A minibinder against a Burkholderiaceae histidine kinase

The starting design was a minibinder that laid two helices against a histidine kinase from Burkholderiaceae, possibly a single domain of that protein. All structures and changes in binding described here were computed, with no laboratory measurement.

Target sequence: MANLVVVDDEPLVTDFLKFLLQDLGHVVHAASNGADGLQTIQRIRPSLVVTDFMMPVSSGVDLARALSGDDDFRRIPIVLCSAAPHAIDPADRALFAAILQKPYPPYRLIELVTLHVERGGAGLRGQP

Starting binder: MRRRRRRRRRSRRRRRRFLLLLLGFFYIQFLIQLRYFINKLRENGDDPEAVREIIEELGELFENYAEQSLELREKFYEELEEEEE

Predicted starting complex, target first:
Amino acid sequence: MANLVVVDDEPLVTDFLKFLLQDLGHVVHAASNGADGLQTIQRIRPSLVVTDFMMPVSSGVDLARALSGDDDFRRIPIVLCSAAPHAIDPADRALFAAILQKPYPPYRLIELVTLHVERGGAGLRGQP
Amino acid sequence: MRRRRRRRRRSRRRRRRFLLLLLGFFYIQFLIQLRYFINKLRENGDDPEAVREIIEELGELFENYAEQSLELREKFYEELEEEEE
């Protein structure tokens, strides 16, 4: 069980992801753009973020850059979902724990969430 | 013995419903991406290089869709075969 943040401007996507991940026992918080996503992440301090790339107002890359510049949030793993992952600037790819090409089989997202929630728990033990 | 069979049936029914939801979401993602690329084509129809790039991306979308749909369908068939035994 973990707190997750999902950022996507398509309500069908956020509704499905909330249903899917909450059925697996997680608490899911949704935002519809990068700016709202940033505020939500700062409030919730989630174990993992799943974000779309192309969103109005603020992109998933803009969101990841903002988090990487903040000592309190830069360690949160971020999964990026992109229609064109090859178009992502190589320098920006390092911001993400994983990049999924849309459409992706949802079990791949479930695997990534499970992996990084478990690793997040192990990383928390290593904290001073 | 009768309780074990009942639990297996309930577990398999929940798993089938879950797999169907996964399949539905995968197809909805495809439709959303298709709409996105069609809109890009409309917005960039006057630029031959942009059009060529969008057509290439559409080709990749269909190829990825075909590969992932097959994989997802195979997982669904595997679940059905387990129920028959």

The binder's first helix set Phe18, Leu21, Leu22, Phe25 and Ile28 against a hydrophobic patch around target Phe16, Phe19 and Leu20. Further along, its Gln29 hydrogen-bonded to the backbone of target Tyr104, and its Arg35 paired with target Glu10. The second helix followed the target from Pro103 to Tyr107. Each mutant was compared with the reference, the best design up to that point, and all mutations were in the binder.

Tyr36Lys came out ahead in the prediction and became the reference. The tyrosine, on the first helix, had only grazed target Met54. The lysine packed against that residue, hydrogen-bonded to its backbone and formed salt bridges with target Asp9 and Asp52. A long, positive side chain evidently suited this acidic site, despite the nearby target Lys102.

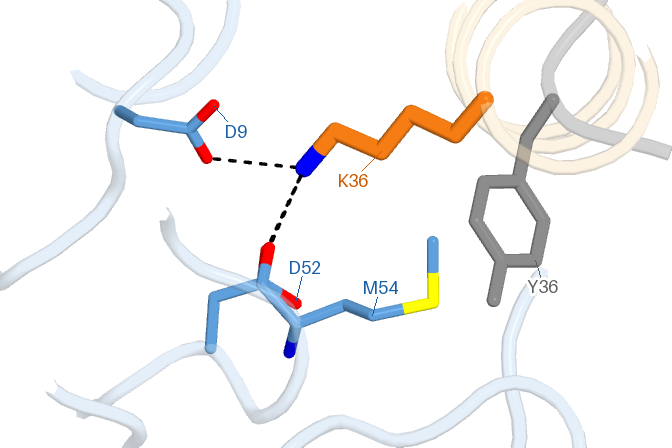
Tyr36Lys beside target Asp9, Asp52 and Met54, with the old side chain gray, the new one orange and target residues blue. Throughout, dashed lines are the polar contacts of just the one model drawn; a bond that most other predictions lack is treated as absent in the text.

With Gln68Phe+Lys75Ala on the second helix, predicted binding was weaker. The phenylalanine lay against target Pro105 just as glutamine had, while the alanine gave up the lysine's packing on target Tyr107, a plausible cost.

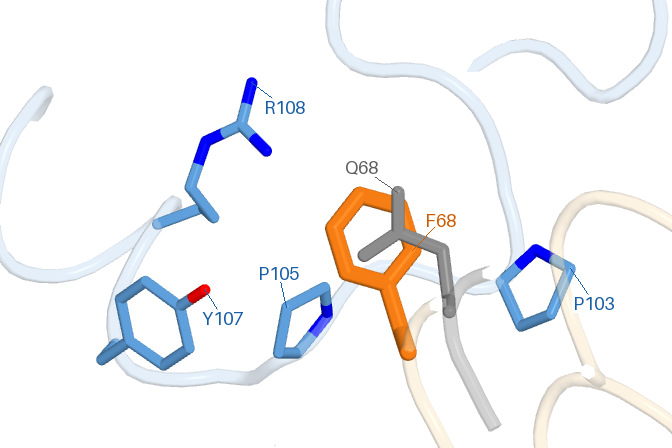
Gln68Phe with target Pro103, Pro105, Tyr107 and Arg108.

Lys36Met was predicted to be harmful. Methionine is similar in length to lysine but uncharged, and it kept no steady contact with target Asp9, Asp52 or Met54. This single mutation suggested that the charged tip mattered more than reach alone.

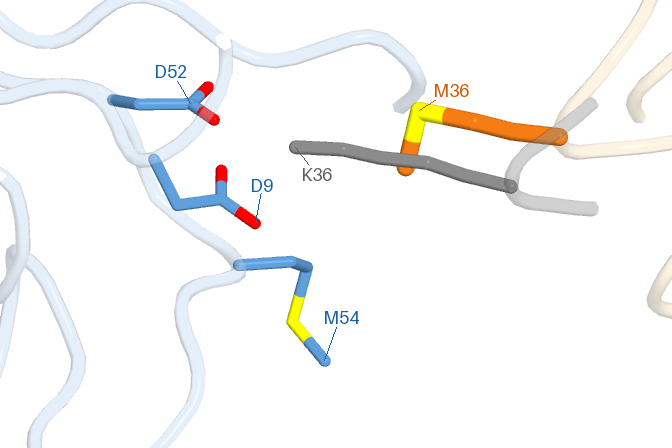
Lys36Met with target Asp9, Asp52 and Met54.

Phe37Lys+Glu57Arg fell far behind in the prediction. The phenylalanine had rested on target Met54 and Ala83, and the glutamate on target Ala84. Two positive charges may have suited these nonpolar residues poorly, but the mutant could not be placed reliably enough to read its contacts.

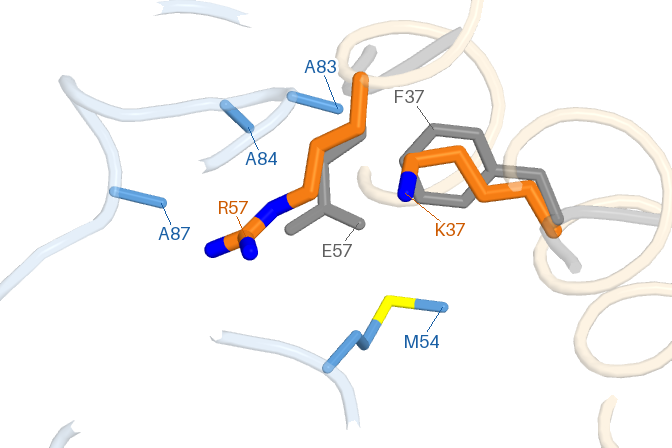
Phe37Lys+Glu57Arg laid onto the reference pose, with target Met54, Ala83, Ala84 and Ala87.

Gln33Glu+Glu81Lys was predicted to be tolerated, with essentially no change, and the reference stayed. Binder position 33 exchanged a hydrogen bond to target Lys102 for a salt bridge and still packed against target Ala83. Position 81 had no lasting contact in either form.

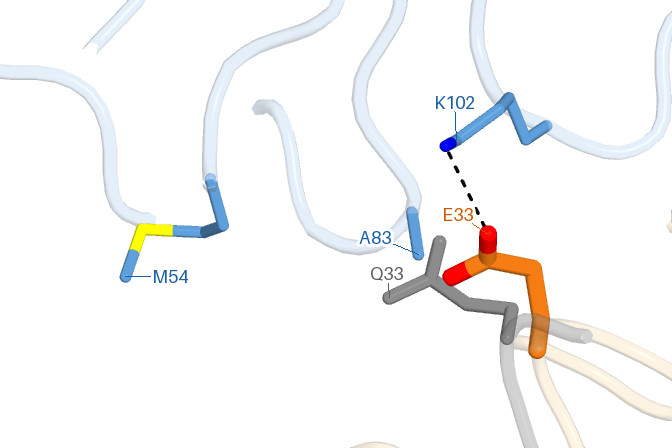
Gln33Glu with target Met54, Ala83 and Lys102.

Phe18Arg+Phe30Trp+Glu60Tyr+Leu61Glu was predicted to be severely damaging. Binder Phe18 had packed against target Leu20, and Glu60 against target Ala84 and His86, while the other two had only brushed the target. Charging two hydrophobic positions may have hurt, but no dependable pose emerged to show it.

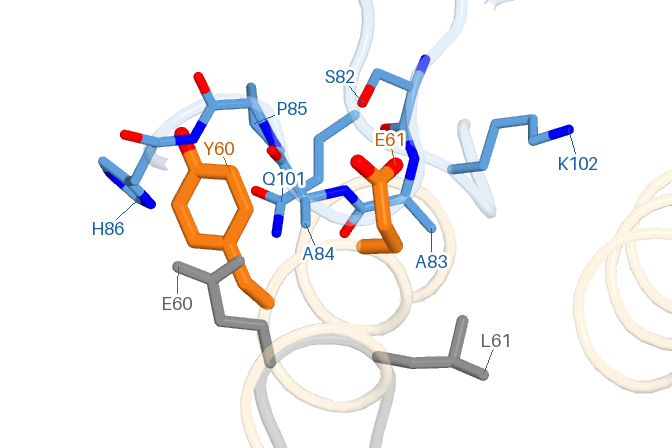
Glu60Tyr and Leu61Glu laid onto the reference pose, with target Ser82 through His86, Gln101 and Lys102.

The modelled interface deteriorated with Lys40Ile+Tyr65Ser. The isoleucine lost the lysine's faint contact with target Met54, and the small serine scarcely reached target Pro103. Aromatic rings pack well against proline, so losing the tyrosine may have contributed.

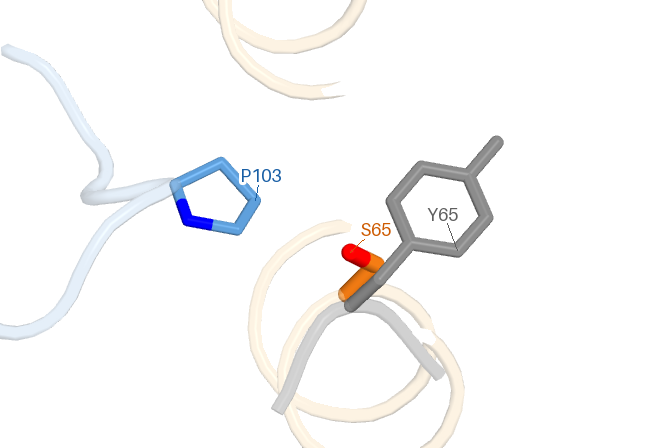
Tyr65Ser with target Pro103.

Asn64Gln+Leu72Met strengthened predicted binding and became the reference. The longer glutamine hydrogen-bonded to the backbone of target Gln101 and Pro103, instead of Lys102 and Pro103, and added packing on Pro103. The methionine spread across target Pro105, Pro106 and Tyr107, where leucine had met only Tyr107. Binder Glu71 also gained a hydrogen bond to target Tyr107 and a salt bridge with target Arg108. Any of these could have helped.

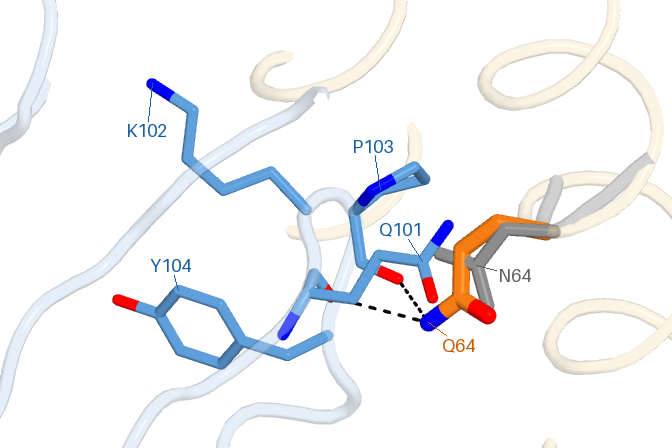
Asn64Gln with target Gln101, Lys102, Pro103 and Tyr104.

Leu21Phe+Leu22Ser was predicted to be advantageous, and both mutations were carried forward. Leucine at binder position 21 had by then only skimmed target Phe16, whereas phenylalanine packed against both Phe16 and Phe19. The serine kept the contact with target Pro106. Fuller coverage of the aromatic patch was a likely, though not isolated, explanation.

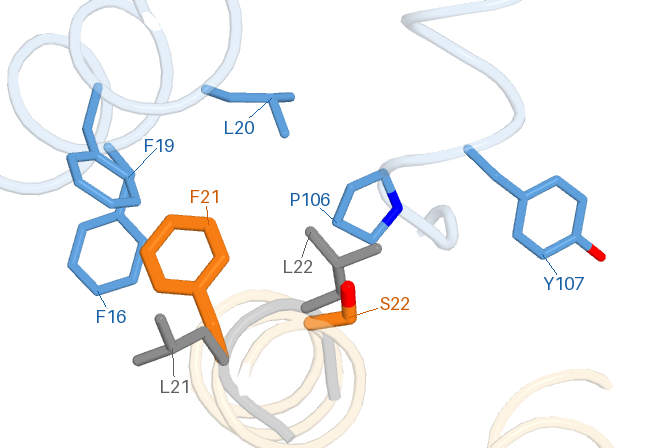
Leu21Phe+Leu22Ser with target Phe16, Phe19, Leu20, Pro106 and Tyr107.

Lys40Met+Tyr65Ile came out behind in the prediction. The methionine made firmer contact with target Met54 than lysine had, and the isoleucine still met target Pro103, although binder Phe30 lost its contact there. The contacts offered no clear explanation.

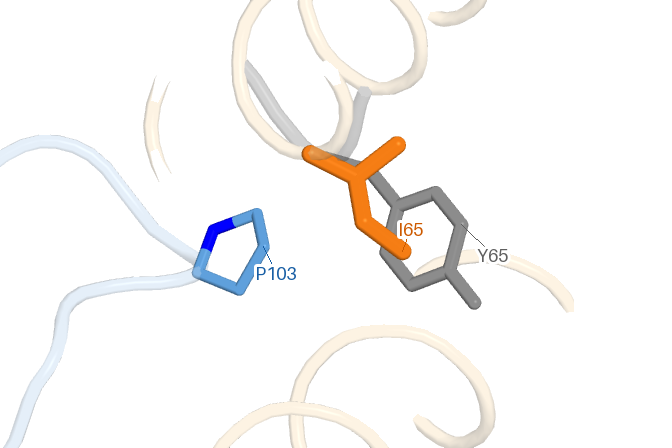
Tyr65Ile with target Pro103.

With Arg4Phe+Gly24Arg+Ile28Leu+Ile32Val, the modelled interface improved, making this mutant the reference. The new arginine lay against target Phe16, which glycine had not reached, and the leucine extended from Phe16 to target Leu12 and Val13. The valine kept the packing on target Glu10, while position 4 remained out of contact. Broader coverage of this target helix probably helped, but the credit could not be divided.

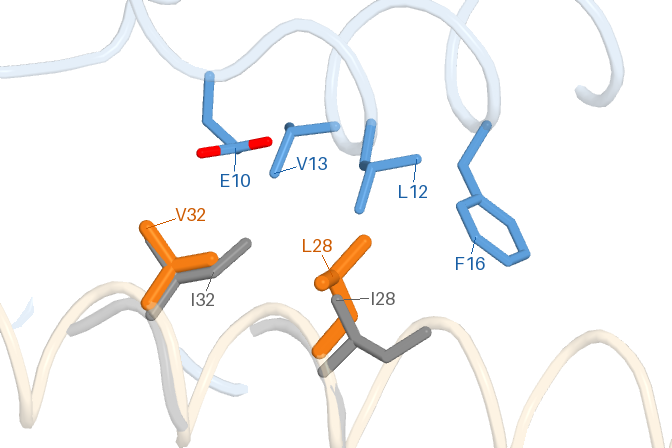
Ile28Leu and Ile32Val with target Glu10, Leu12, Val13 and Phe16.

Predicted binding was far weaker for Lys40Pro+Glu60Tyr+Gln64Asn+Tyr65His. The proline lost contact with target Met54 and, lacking a backbone amide hydrogen, may have disturbed the first helix. The tyrosine lost the glutamate's hydrogen bond to target His86, the asparagine returned to its earlier backbone partners, and the histidine hardly met target Pro103.

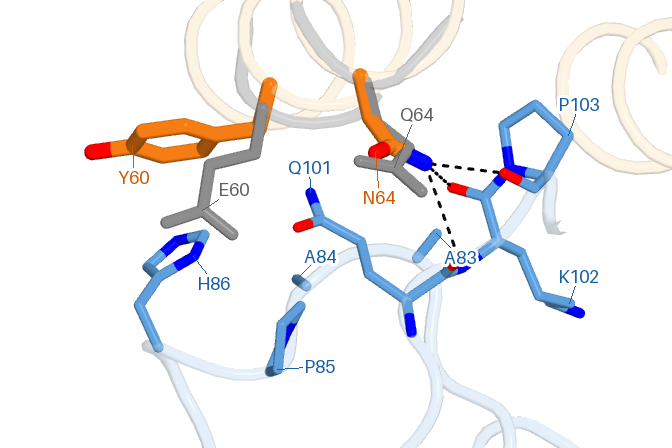
Gln64Asn and Glu60Tyr with target Ala83 through His86 and Gln101 through Pro103.

Phe30Glu+Glu60Trp made the modelled interface deteriorate sharply. The glutamate abandoned the ring's contact with target Pro103. The tryptophan spread over target Ala84, Pro85, His86 and Gln101, but lost the hydrogen bond to His86, and binder Phe37 came away from target Met54 and Ala83. The extra bulk may have displaced useful packing.

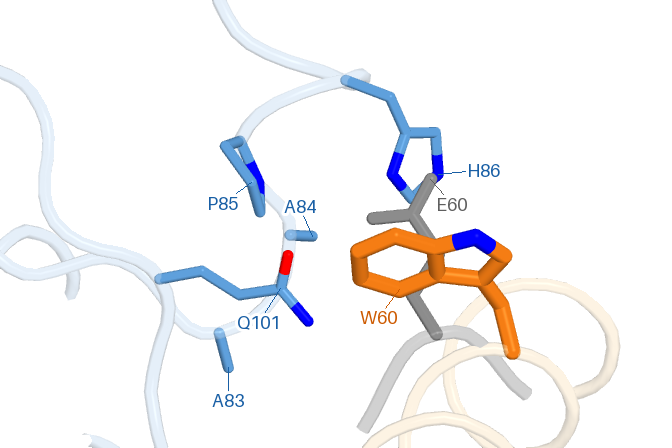
Glu60Trp with target Ala83 through His86 and Gln101.

Phe21Asn+Ser22His+Phe37Ala+Glu57Asp ended far behind in the prediction. The asparagine kept only target Phe19 from the hydrophobic patch, the alanine lost target Met54 and Ala83, and the aspartate no longer reached target Ala84. The histidine's new hydrogen bond to the backbone of target Tyr107 apparently could not offset the lost packing.

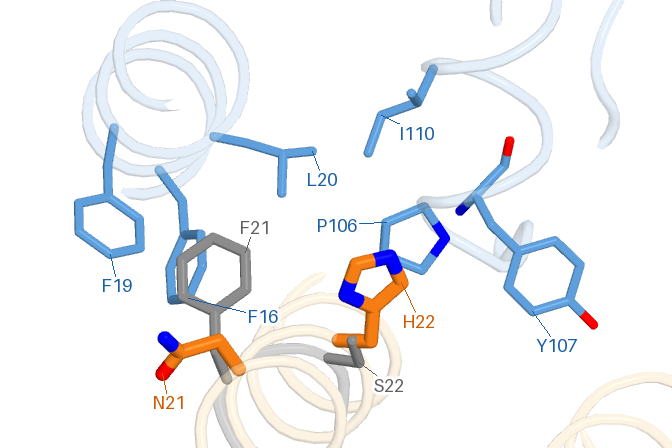
Phe21Asn and Ser22His with target Phe16, Phe19, Leu20, Pro106, Tyr107 and Ile110.

Leu19Arg+Glu63Lys was predicted to be helpful and became the reference. Neither position held a steady target contact before or after, and binder Glu60 even lost its hydrogen bond to target His86. The contacts did not explain the gain.

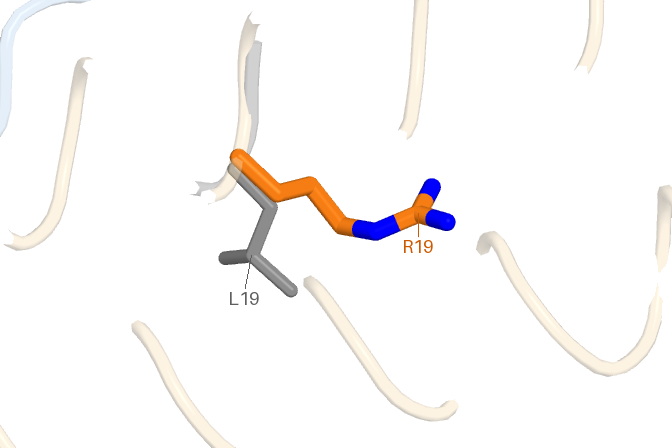
Leu19Arg, with no target residue close enough to draw.

Phe21Trp+Gln33Ala+Gln68Lys+Lys75Glu was predicted to be very harmful. The tryptophan retained target Phe16 but lost Phe19, Leu20 and Pro106, suggesting that a larger ring fitted less well. The alanine lost the hydrogen bond to target Lys102, and the glutamate left target Tyr107. The new lysine shifted from target Pro105 to the backbone of Gln101 and Pro103, taking over bonds that binder Gln64 had made.

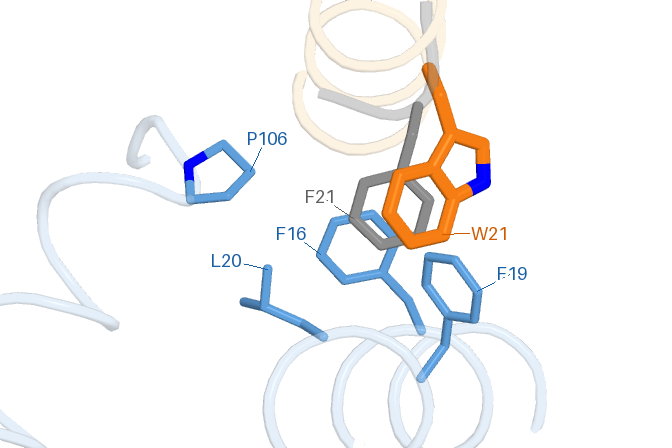
Phe21Trp with target Phe16, Phe19, Leu20 and Pro106.

Phe25Leu+Leu28Tyr+Lys40Glu+Glu60Leu weakened predicted binding. Leucine at binder position 25 spread more widely over the hydrophobic patch but lost target Tyr104, and the tyrosine gave up target Val13 while hydrogen-bonding to target Glu10. Position 60 remained marginal. Binder positions 36, 37 and 40 all loosened from target Met54, which may have outweighed the new contacts.

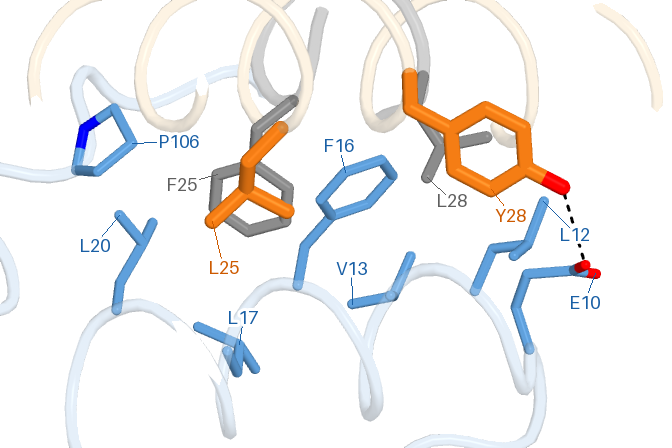
Phe25Leu and Leu28Tyr with target Glu10, Leu12, Val13, Phe16, Leu17, Leu20 and Pro106.

The modelled interface deteriorated with Lys36Asn+Gln64His. The histidine preserved the glutamine's backbone hydrogen bonds to target Gln101 and Pro103, but the short, neutral asparagine lost target Asp9, Asp52 and Met54. Given the earlier methionine result, removing the lysine was the likelier cause.

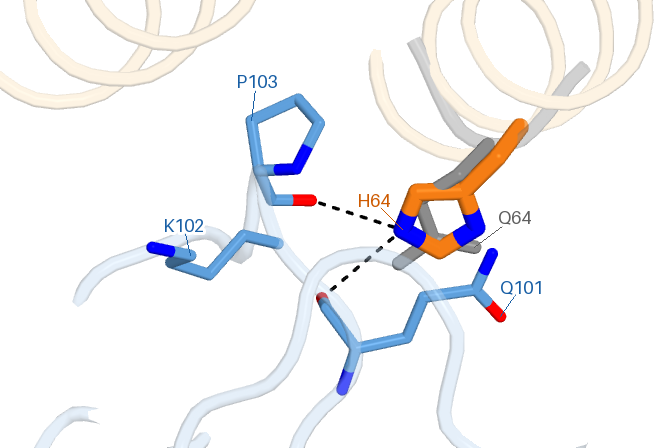
Gln64His with target Gln101, Lys102 and Pro103.

Leu28Gln+Lys36Phe left predicted binding much weaker. The polar glutamine lost the packing on target Leu12, Val13 and Phe16. The phenylalanine, like the original tyrosine, only grazed target Met54 and could not form salt bridges. Both losses probably contributed.

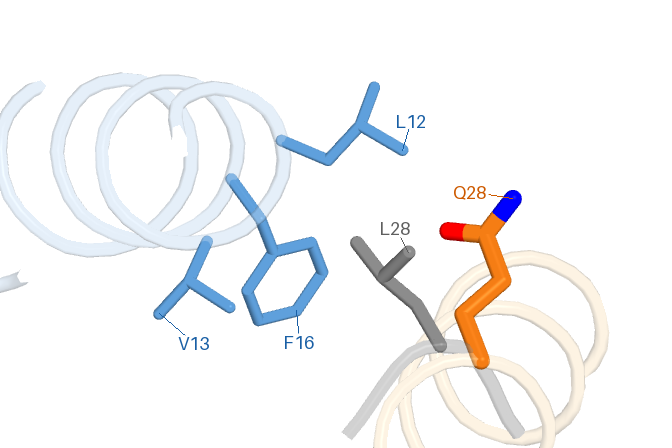
Leu28Gln with target Leu12, Val13 and Phe16.

The best design overall was the reference reached with Leu19Arg+Glu63Lys, which also carried Arg4Phe+Leu21Phe+Leu22Ser+Gly24Arg+Ile28Leu+Ile32Val+Tyr36Lys+Asn64Gln+Leu72Met. It came out far ahead of the start in the prediction, with a confidently modelled interface.

Final binder: MRRFRRRRRRSRRRRRRFRLFSLRFFYLQFLVQLRKFINKLRENGDDPEAVREIIEELGELFKQYAEQSLEMREKFYEELEEEEE

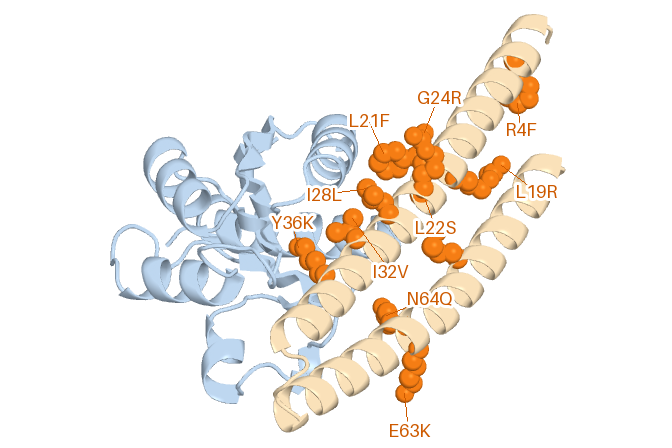
The final complex, with the target pale blue, the binder pale orange and side chains that differ from the start as orange spheres.

The predictions most clearly favored a lysine at binder position 36, reaching target Asp9, Asp52 and the Met54 backbone. Every design with a neutral residue there fared worse than its lysine counterpart. They also favored hydrophobic coverage of the target helix from Leu12 to Leu20, supplied by binder Phe18, Phe21, Phe25 and Leu28, and rings at binder positions 37, against target Met54 and Ala83, and 30 and 65, against target Pro103. Along the target stretch from Gln101 to Arg108, the preferred design used polar side chains at binder positions 29, 33, 64 and 71 for hydrogen bonds, with Met72 and Lys75 providing packing.

The predictions disfavored mutants that put small or polar residues in place of binder Phe21, Leu28 or Phe37, enlarged position 21 to tryptophan, introduced a ring at 60 or a proline at 40, or replaced Lys75. Apart from position 36, these preferences came from combined mutations and were less certain for any single residue.